The target was a YolD-like protein from Paenibacillaceae, with the sequence: MRVLQFLLNAPIRRRIRTLQAKLELLANRVEQLELTLEASGFPDIETREKLYMSMGKPLTVLVGDSVIQGTLFSILNESLELRDDSGQLVMIPLPRITAIRF

The starting binder was a nanobody, with the sequence: QVQLQESGGGLVQAGESLRLSCAASGGFAGLRAMGWFRQAPGKEREFVASIRLRSGVIYAMDFVKGRFTISRDNSKNTLYLQMNSLKPEDTAVYYCAANLRPLPRLRPEDVDYWGQGTQVTVSS

This is the structural model for those sequences.
């Protein structure tokens, strides 16, 4: 009885092991990407100091595929606020910034 | 085909708060931005605020600062507008908008999908 059920379940157990291995690989890739983002350092201490020195001055911020230009209006814990040349307020999440040009 | 359904509008007194919701359904996989517009009686529809869906960058008009907050819930494909310290001049129909392009500012002519609108009335 139990031997027959064990044999009948073998294909399912193999699929479960395969899926578990894929999940572990994906989890490891997510962890490596998170470590890379953390090591990229936005905002690191040096960049934060430059940002404070740039209050009220023009700034160019790269966010993924976007270039955002404006005057630095405020620095919040997890975001920047710029005022663009059309007078709009632009709030940018710090973790999404890829580069800043002062 | 994207469908937008607003809710949360109503009648309130000056100084009170409302939270508008916009649920997006259908083929929203290609959406790049969502936002809010409003239209007061006899006036043109005006931009309030928008959020780029991939980056989280928020664009907002000056009158929004300190009073209105745009946000979203990624797990539910829902856009919110928290409106605090409401004034009679905020009385308008509020429209949810969605766009396939992540423009720096959403203009009414650039919007790809509109909701039906929800009435907000602020009495003095």
């Amino acid at each position: 009885m139990r031997v027959l059920q064990f044999l009948l379940n073998a294909p399912i157990r193999r699929r479960i092991r395969t899926l578990q291995a894929k999940l572990e690989l994906l989890a490891n890739r997510v962890e490596q990407l998170e470590l890379t983002l953390e090591a990229s350092g936005f905002p690191d201490i040096e960049t934060r100091e430059k940002l404070y020195m740039s209050m009220g001055k023009p700034l160019t911020v790269l966010v993924g595929d976007s270039v955002i230009q404006g005057t630095l209006f405020s620095i919040l814990n997890e975001s920047l606020e710029l005022r663009d040349d059309s007078g709009q307020l632009v709030m940018i999440p710090l973790p999404r910034i890829t580069a800043i040009r002062f | 085909q994207v469908q937008l359904q607003e809710s949360g509008g109503g009648l309130v007194q000056a100084g009170e708060s409302l939270r508008l919701s916009c649920a997006a359904s259908g083929g929203f996989a290609g959406l790049r931005a969502m936002g809010w517009f409003r239209q007061a009686p006899g006036k043109e529809r005006e931009f309030v605020a928008s959020i780029r869906l991939r980056s989280g960058v928020i664009y907002a008009m000056d009158f929004v600062k300190g009073r209105f907050t745009i946000s979203r819930d990624n797990s539910k494909n829902t856009l919110y507008l928290q409106m605090n310290s409401l004034k009679p001049e905020d009385t308008a129909v509020y429209y949810c908008a969605a766009n396939l392009r992540p423009l720096p500012r959403l203009r009414p002519e650039d919007v790809d999908y509109w909701g039906q609108g929800t009435q907000v009335t602020v009495s003095s």

Residues are numbered sequentially along each chain, not by an antibody scheme. The site lay mainly on the target's strands, where Met91 and Leu89 paired backbone to backbone with binder Ile58 and Ala60. In the binder's CDR2 loop, Val57 rested against target Val63, Ile68 and Ile92, and Tyr59 against target Gln88 and Val90. Framework residues Asp62 and Lys65 formed salt bridges with target Arg83 and Glu81.

All structures and binding outcomes described here were predicted, not measured. Each variant was made by mutating the parent, the best binder found up to that point.

Arg52Lys with Gly56Ala appeared to impair predicted binding. In the parent, Arg52 hydrogen-bonded to target Ser66, and Gly56 grazed target Met91 and Pro93. The variant could not be placed reliably on the target, and neither CDR2 mutation could be blamed alone.

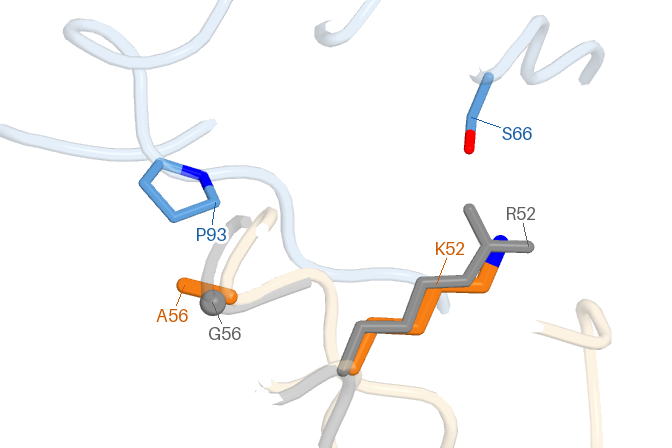
Arg52Lys and Gly56Ala on the parent's pose near target Ser66 and Pro93, with old side chains gray, new ones orange and target residues blue. Here and below, any dashes link polar atoms that lie close in one sampled model; a bond that most other predictions lack is treated as absent in the text.

Against the parent, Val57Ile with Asp110Ser likely lost on predicted binding. Val57 had occupied the target's hydrophobic patch, whereas Asp110 in CDR3 had no lasting contact. No dependable pose emerged; isoleucine's extra carbon may have crowded the patch, but its effect was not isolated.

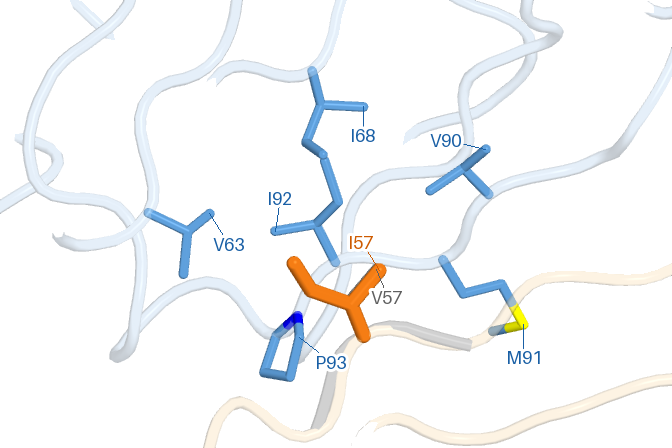
Val57Ile among target Val63, Ile68 and Ile92.

Gly56Ala alone made the modelled interaction neither stronger nor weaker. Alanine stayed at the fringe of target Met91 and Pro93 and just reached Arg96. Since a methyl group was tolerated here, the earlier loss probably arose from Arg52Lys or from the combination.

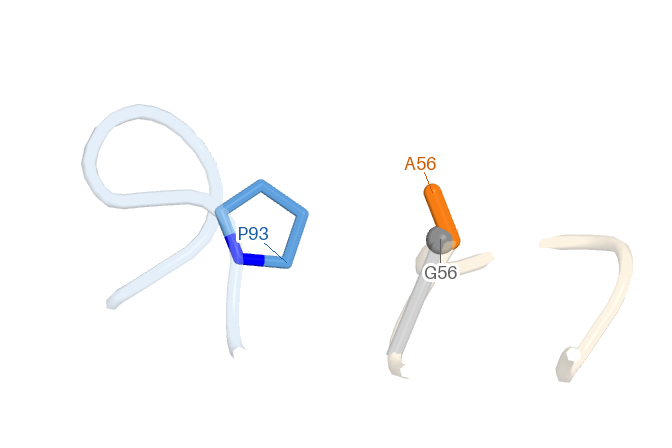
Gly56Ala beside target Pro93.

Tyr59Asp appeared to weaken computed binding. The tyrosine ring had covered target Gln88 and Val90, and the variant had no well-defined placement. A short, charged side chain was presumably a poor partner for the nonpolar valine.

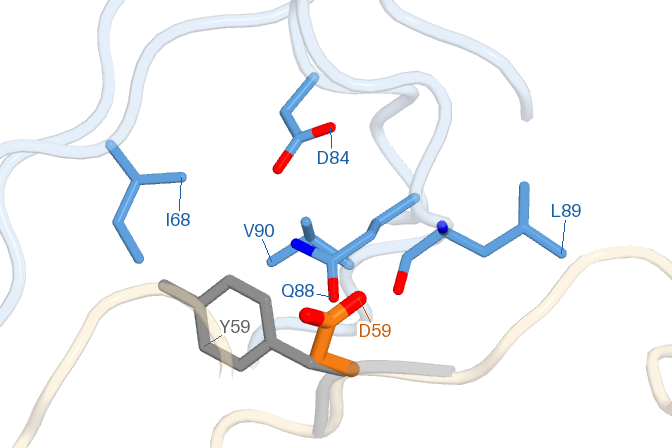
Tyr59Asp on the parent's pose, near target Asp84, Gln88 and Val90.

Against the parent, Arg52Asn likely won on predicted binding, and it was carried forward. Arginine's hydrogen bond to target Ser66 gave way to a glancing contact, so the contacts did not explain the gain. The position may have preferred a shorter side chain without positive charge.

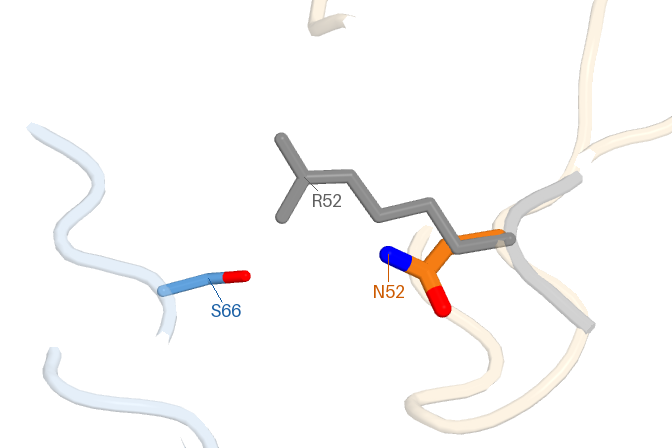
Arg52Asn beside target Ser66, with the old binder laid onto the new pose.

Relative to this new parent, Arg54Lys left the predicted interaction about as strong, and was not kept. Both residues hydrogen-bonded to target Arg96 through a backbone contact, which a swap between long, basic side chains would be expected to preserve.

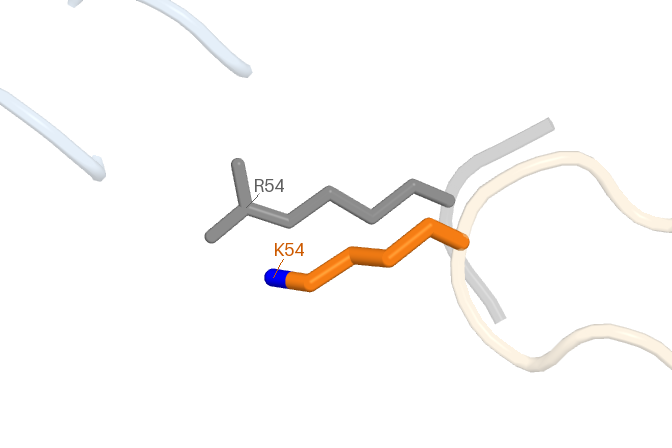
Arg54Lys, with no target residue close enough to draw.

Gly56Lys with Tyr59Lys appeared to impair modelled binding severely. No reliable pose was found once lysines replaced the glycine beside target Met91 and Pro93 and the ring lying on target Gln88 and Val90. As with aspartate, charge may have suited position 59 poorly, although Lys56 could also have contributed.

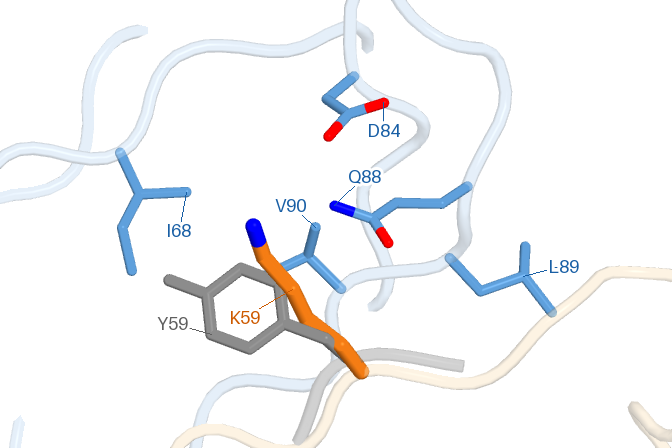
Tyr59Lys on the parent's pose, near target Gln88 and Val90.

Ile58Pro likely lost to the parent by a wide margin on predicted binding. Ile58 had shared a main-chain hydrogen bond with target Met91, and the variant could not be positioned with confidence. Proline lacks an amide hydrogen and constrains the backbone, so it probably disrupted this strand pairing.

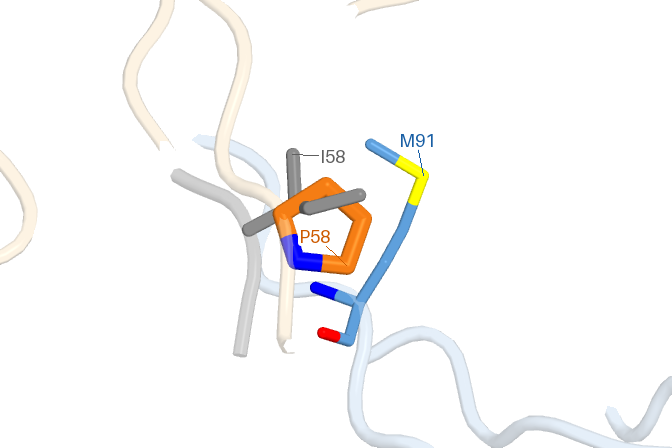
Ile58Pro on the parent's pose, opposite target Met91.

Asn52Asp with Pro104Asn made the computed interaction stronger, and the pair defined the next parent. Asp52 still only brushed target Ser66, but Asn104 in CDR3 turned proline's faint contact with target Gln88 into a backbone hydrogen bond. Binder Arg54 also gained a salt bridge with target Asp65. These polar links plausibly helped, though the credit could not be divided between the mutations.

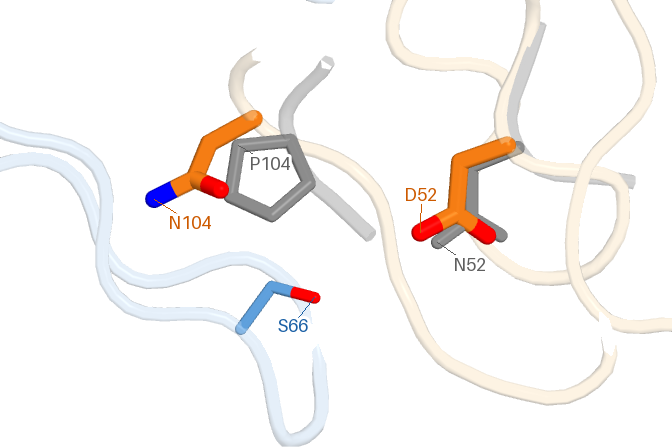
Asn52Asp and Pro104Asn, shown with target Ser66.

Gly56Gln with Val57Asn appeared to reduce predicted binding greatly. Gly56 had skirted target Met91, Pro93 and Arg96, while Val57 had nestled against target Val63, Ile68 and Ile92. The variant gave no trustworthy pose. A polar amide would find no hydrogen-bond partner among those aliphatic side chains, although the added bulk at position 56 may also have mattered.

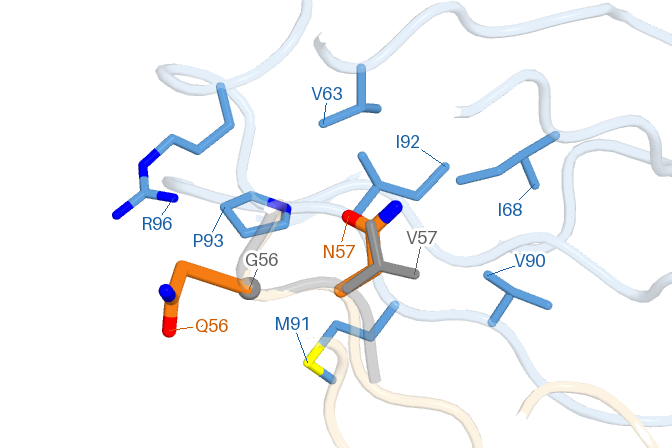
Gly56Gln and Val57Asn on the parent's pose, near target Val63, Ile68, Ile92 and Pro93.

Against the parent, Arg32Gln likely lost on modelled binding. By this stage Arg32, in CDR1, formed a salt bridge with target Asp65 and a hydrogen bond with target Ser66. Glutamine held neither, probably because it lacked arginine's charge and reach.

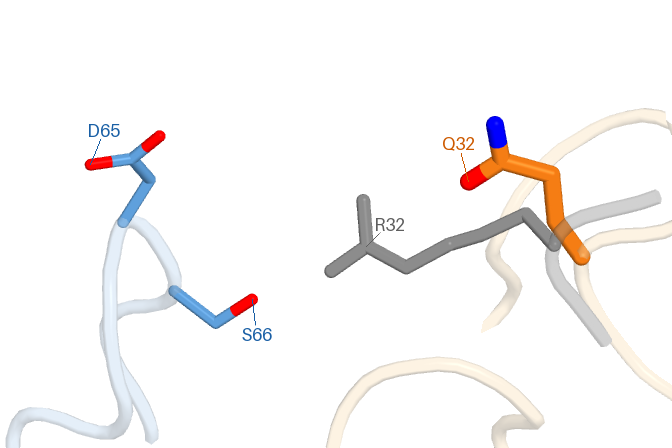
Arg32Gln beside target Asp65 and Ser66.

Relative to the parent, Tyr59Leu made the predicted interaction weaker. Leucine kept the contact with target Val90 but gave up that with Gln88. Hydrophobic character alone thus seemed insufficient to replace tyrosine's broad, flat ring.

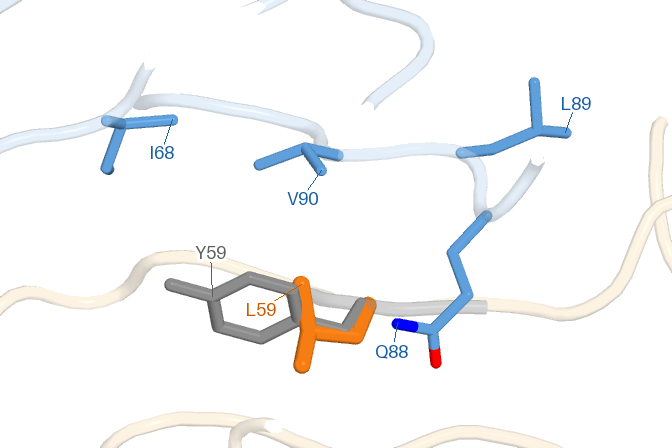
Tyr59Leu near target Gln88 and Val90.

Gly56Trp with Val57Leu appeared to impair computed binding sharply. Despite its size, tryptophan only skimmed target Met91 and Pro93. Leu57 retained target Ile68 and Ile92 but lost Val63, and binder Tyr59 came away from target Gln88. Either larger residue could have disturbed the seating of CDR2.

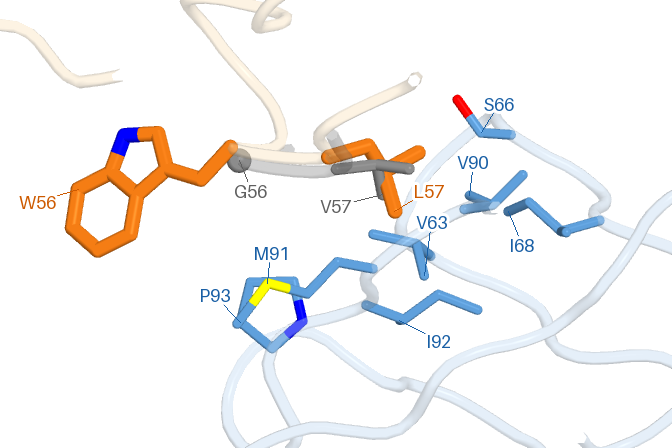
Gly56Trp and Val57Leu near target Val63, Ile68, Met91, Ile92 and Pro93.

Against the parent, Val57Met likely lost heavily on predicted binding. Methionine met the same target residues as valine, Val63, Ile68 and Ile92, yet the salt bridge from binder Arg54 to target Asp65 disappeared. The longer side chain may have fitted only by displacing the neighbouring part of the loop.

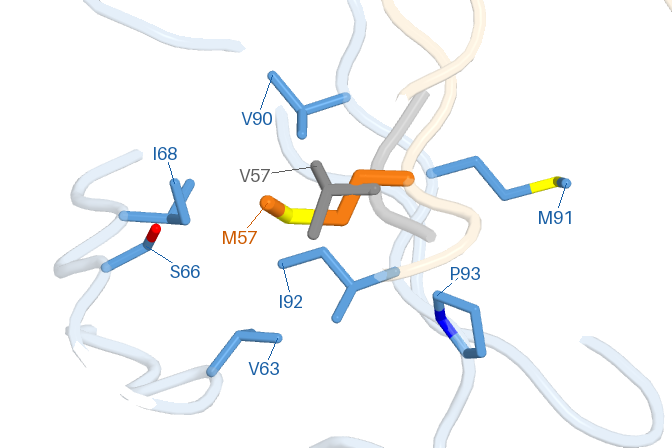
Val57Met among target Val63, Ile68 and Ile92.

Arg105Gly made the modelled interaction neither stronger nor weaker, and the parent was retained. Arg105 in CDR3 had leaned on target Ser86, whereas glycine scarcely reached target Gln88. Binder Arg54 also lost its bridge to target Asp65, and Tyr59 its contact with target Gln88. The contacts did not explain why these losses were tolerated.

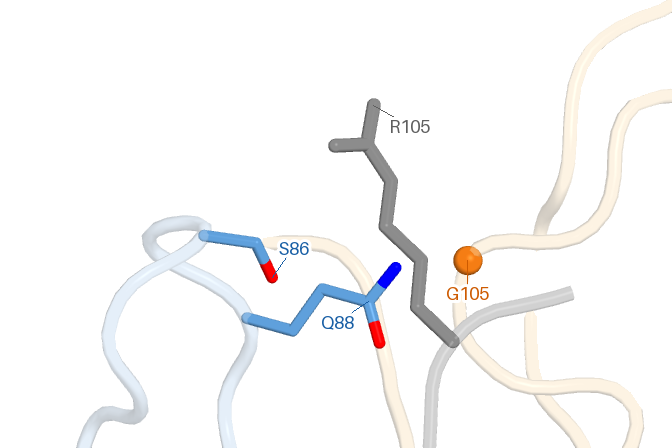
Arg105Gly near target Ser86 and Gln88.

Ser55Ala appeared to have no effect on predicted binding and was not adopted. Like serine, alanine at this CDR2 position lay against target Val63 and kept a backbone hydrogen bond to target Arg96, suggesting that the hydroxyl was dispensable.

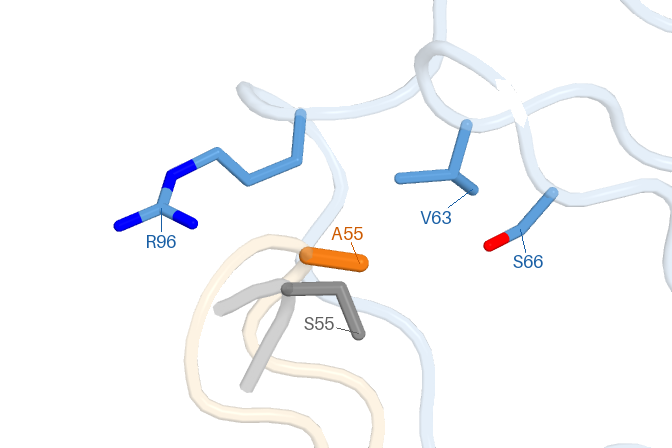
Ser55Ala near target Val63, Ser66 and Arg96.

Against the parent, Val111Ala likely won on computed binding, and it was carried forward. Neither residue at this CDR3 position made lasting contact with the target. Elsewhere, binder Met61 settled against target Gln88 as Tyr59 left it, Asn104 hydrogen-bonded to target Ser66, and Arg105 formed a salt bridge with target Asp84. The smaller side chain may have acted indirectly, by letting CDR3 shift.

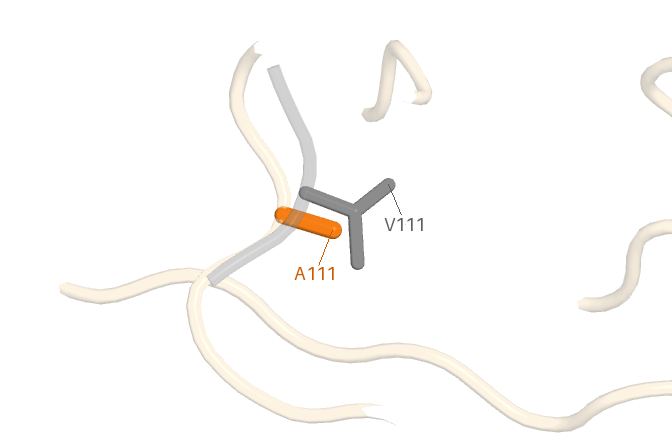
Val111Ala, with the old binder laid onto the new pose and no target residue close enough to draw.

Relative to that parent, Val57Ile with Asn104Ser made the predicted interaction weaker. Isoleucine preserved the contacts with target Val63, Ile68 and Ile92, but the shorter Ser104 no longer bonded to target Ser66, and neither did binder Arg32. Those losses offered one explanation, although Val57Ile had also featured in an earlier unfavourable pair.

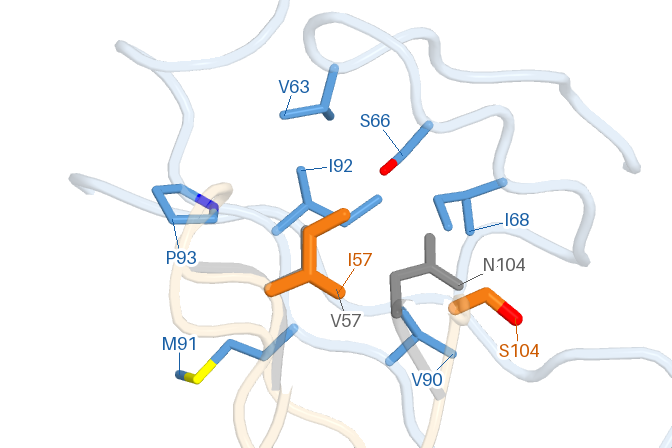
Val57Ile and Asn104Ser near target Val63, Ser66, Ile68 and Ile92.

Arg32Thr appeared to impair modelled binding severely. Short, neutral threonine kept neither of arginine's links to target Asp65 and Ser66. Binder Arg54, Asn104 and Arg105 also lost their bonds to target Asp65, Ser66 and Asp84, respectively, suggesting that Arg32 helped to hold a wider polar network in place.

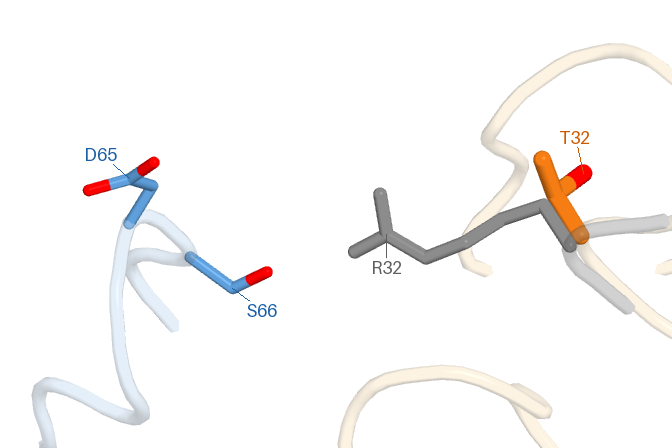
Arg32Thr beside target Asp65 and Ser66.

The best design overall carried Arg52Asp (by way of asparagine), Pro104Asn and Val111Ala. Its interface was modelled with confidence, and its predicted binding was far better than that of the starting nanobody. Its sequence was: QVQLQESGGGLVQAGESLRLSCAASGGFAGLRAMGWFRQAPGKEREFVASIDLRSGVIYAMDFVKGRFTISRDNSKNTLYLQMNSLKPEDTAVYYCAANLRPLNRLRPEDADYWGQGTQVTVSS

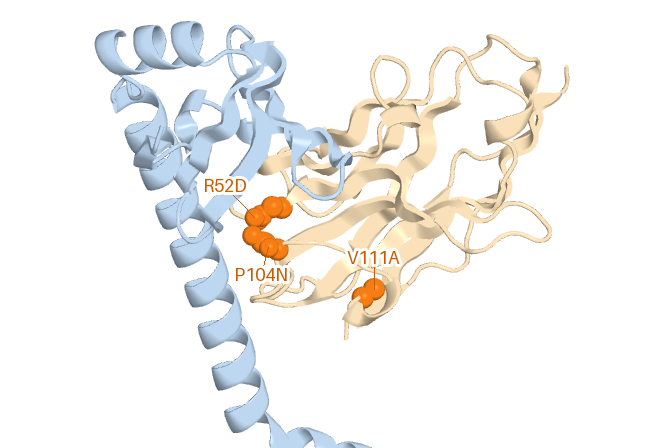
The final complex, with the target pale blue, the binder pale orange and the side chains that differ from the start as orange spheres.

Taken together, the predictions favoured a binder that paired its backbone with target Met91 and Leu89 through positions 58 and 60, and set a compact valine at position 57 against target Val63, Ile68 and Ile92. They preferred tyrosine at position 59, over target Val90, and a long, positive arginine at position 32, facing target Asp65 and Ser66. The best model combined these with short polar residues at binder positions 52 and 104 and a small alanine at 111. Salt bridges from binder Arg54, Asp62, Lys65 and Arg105 surrounded this core, although Arg54 and Arg105 each tolerated a replacement and the framework pair went untested.

The predictions argued against proline at binder position 58, aspartate or leucine at 59, and shorter, neutral residues at 32. Every variant with a larger or polar residue at 57 also fared worse, though only methionine was tested alone. Alanine was tolerated at 55 and 56, whereas bulkier residues at 56 appeared only in unfavourable pairs.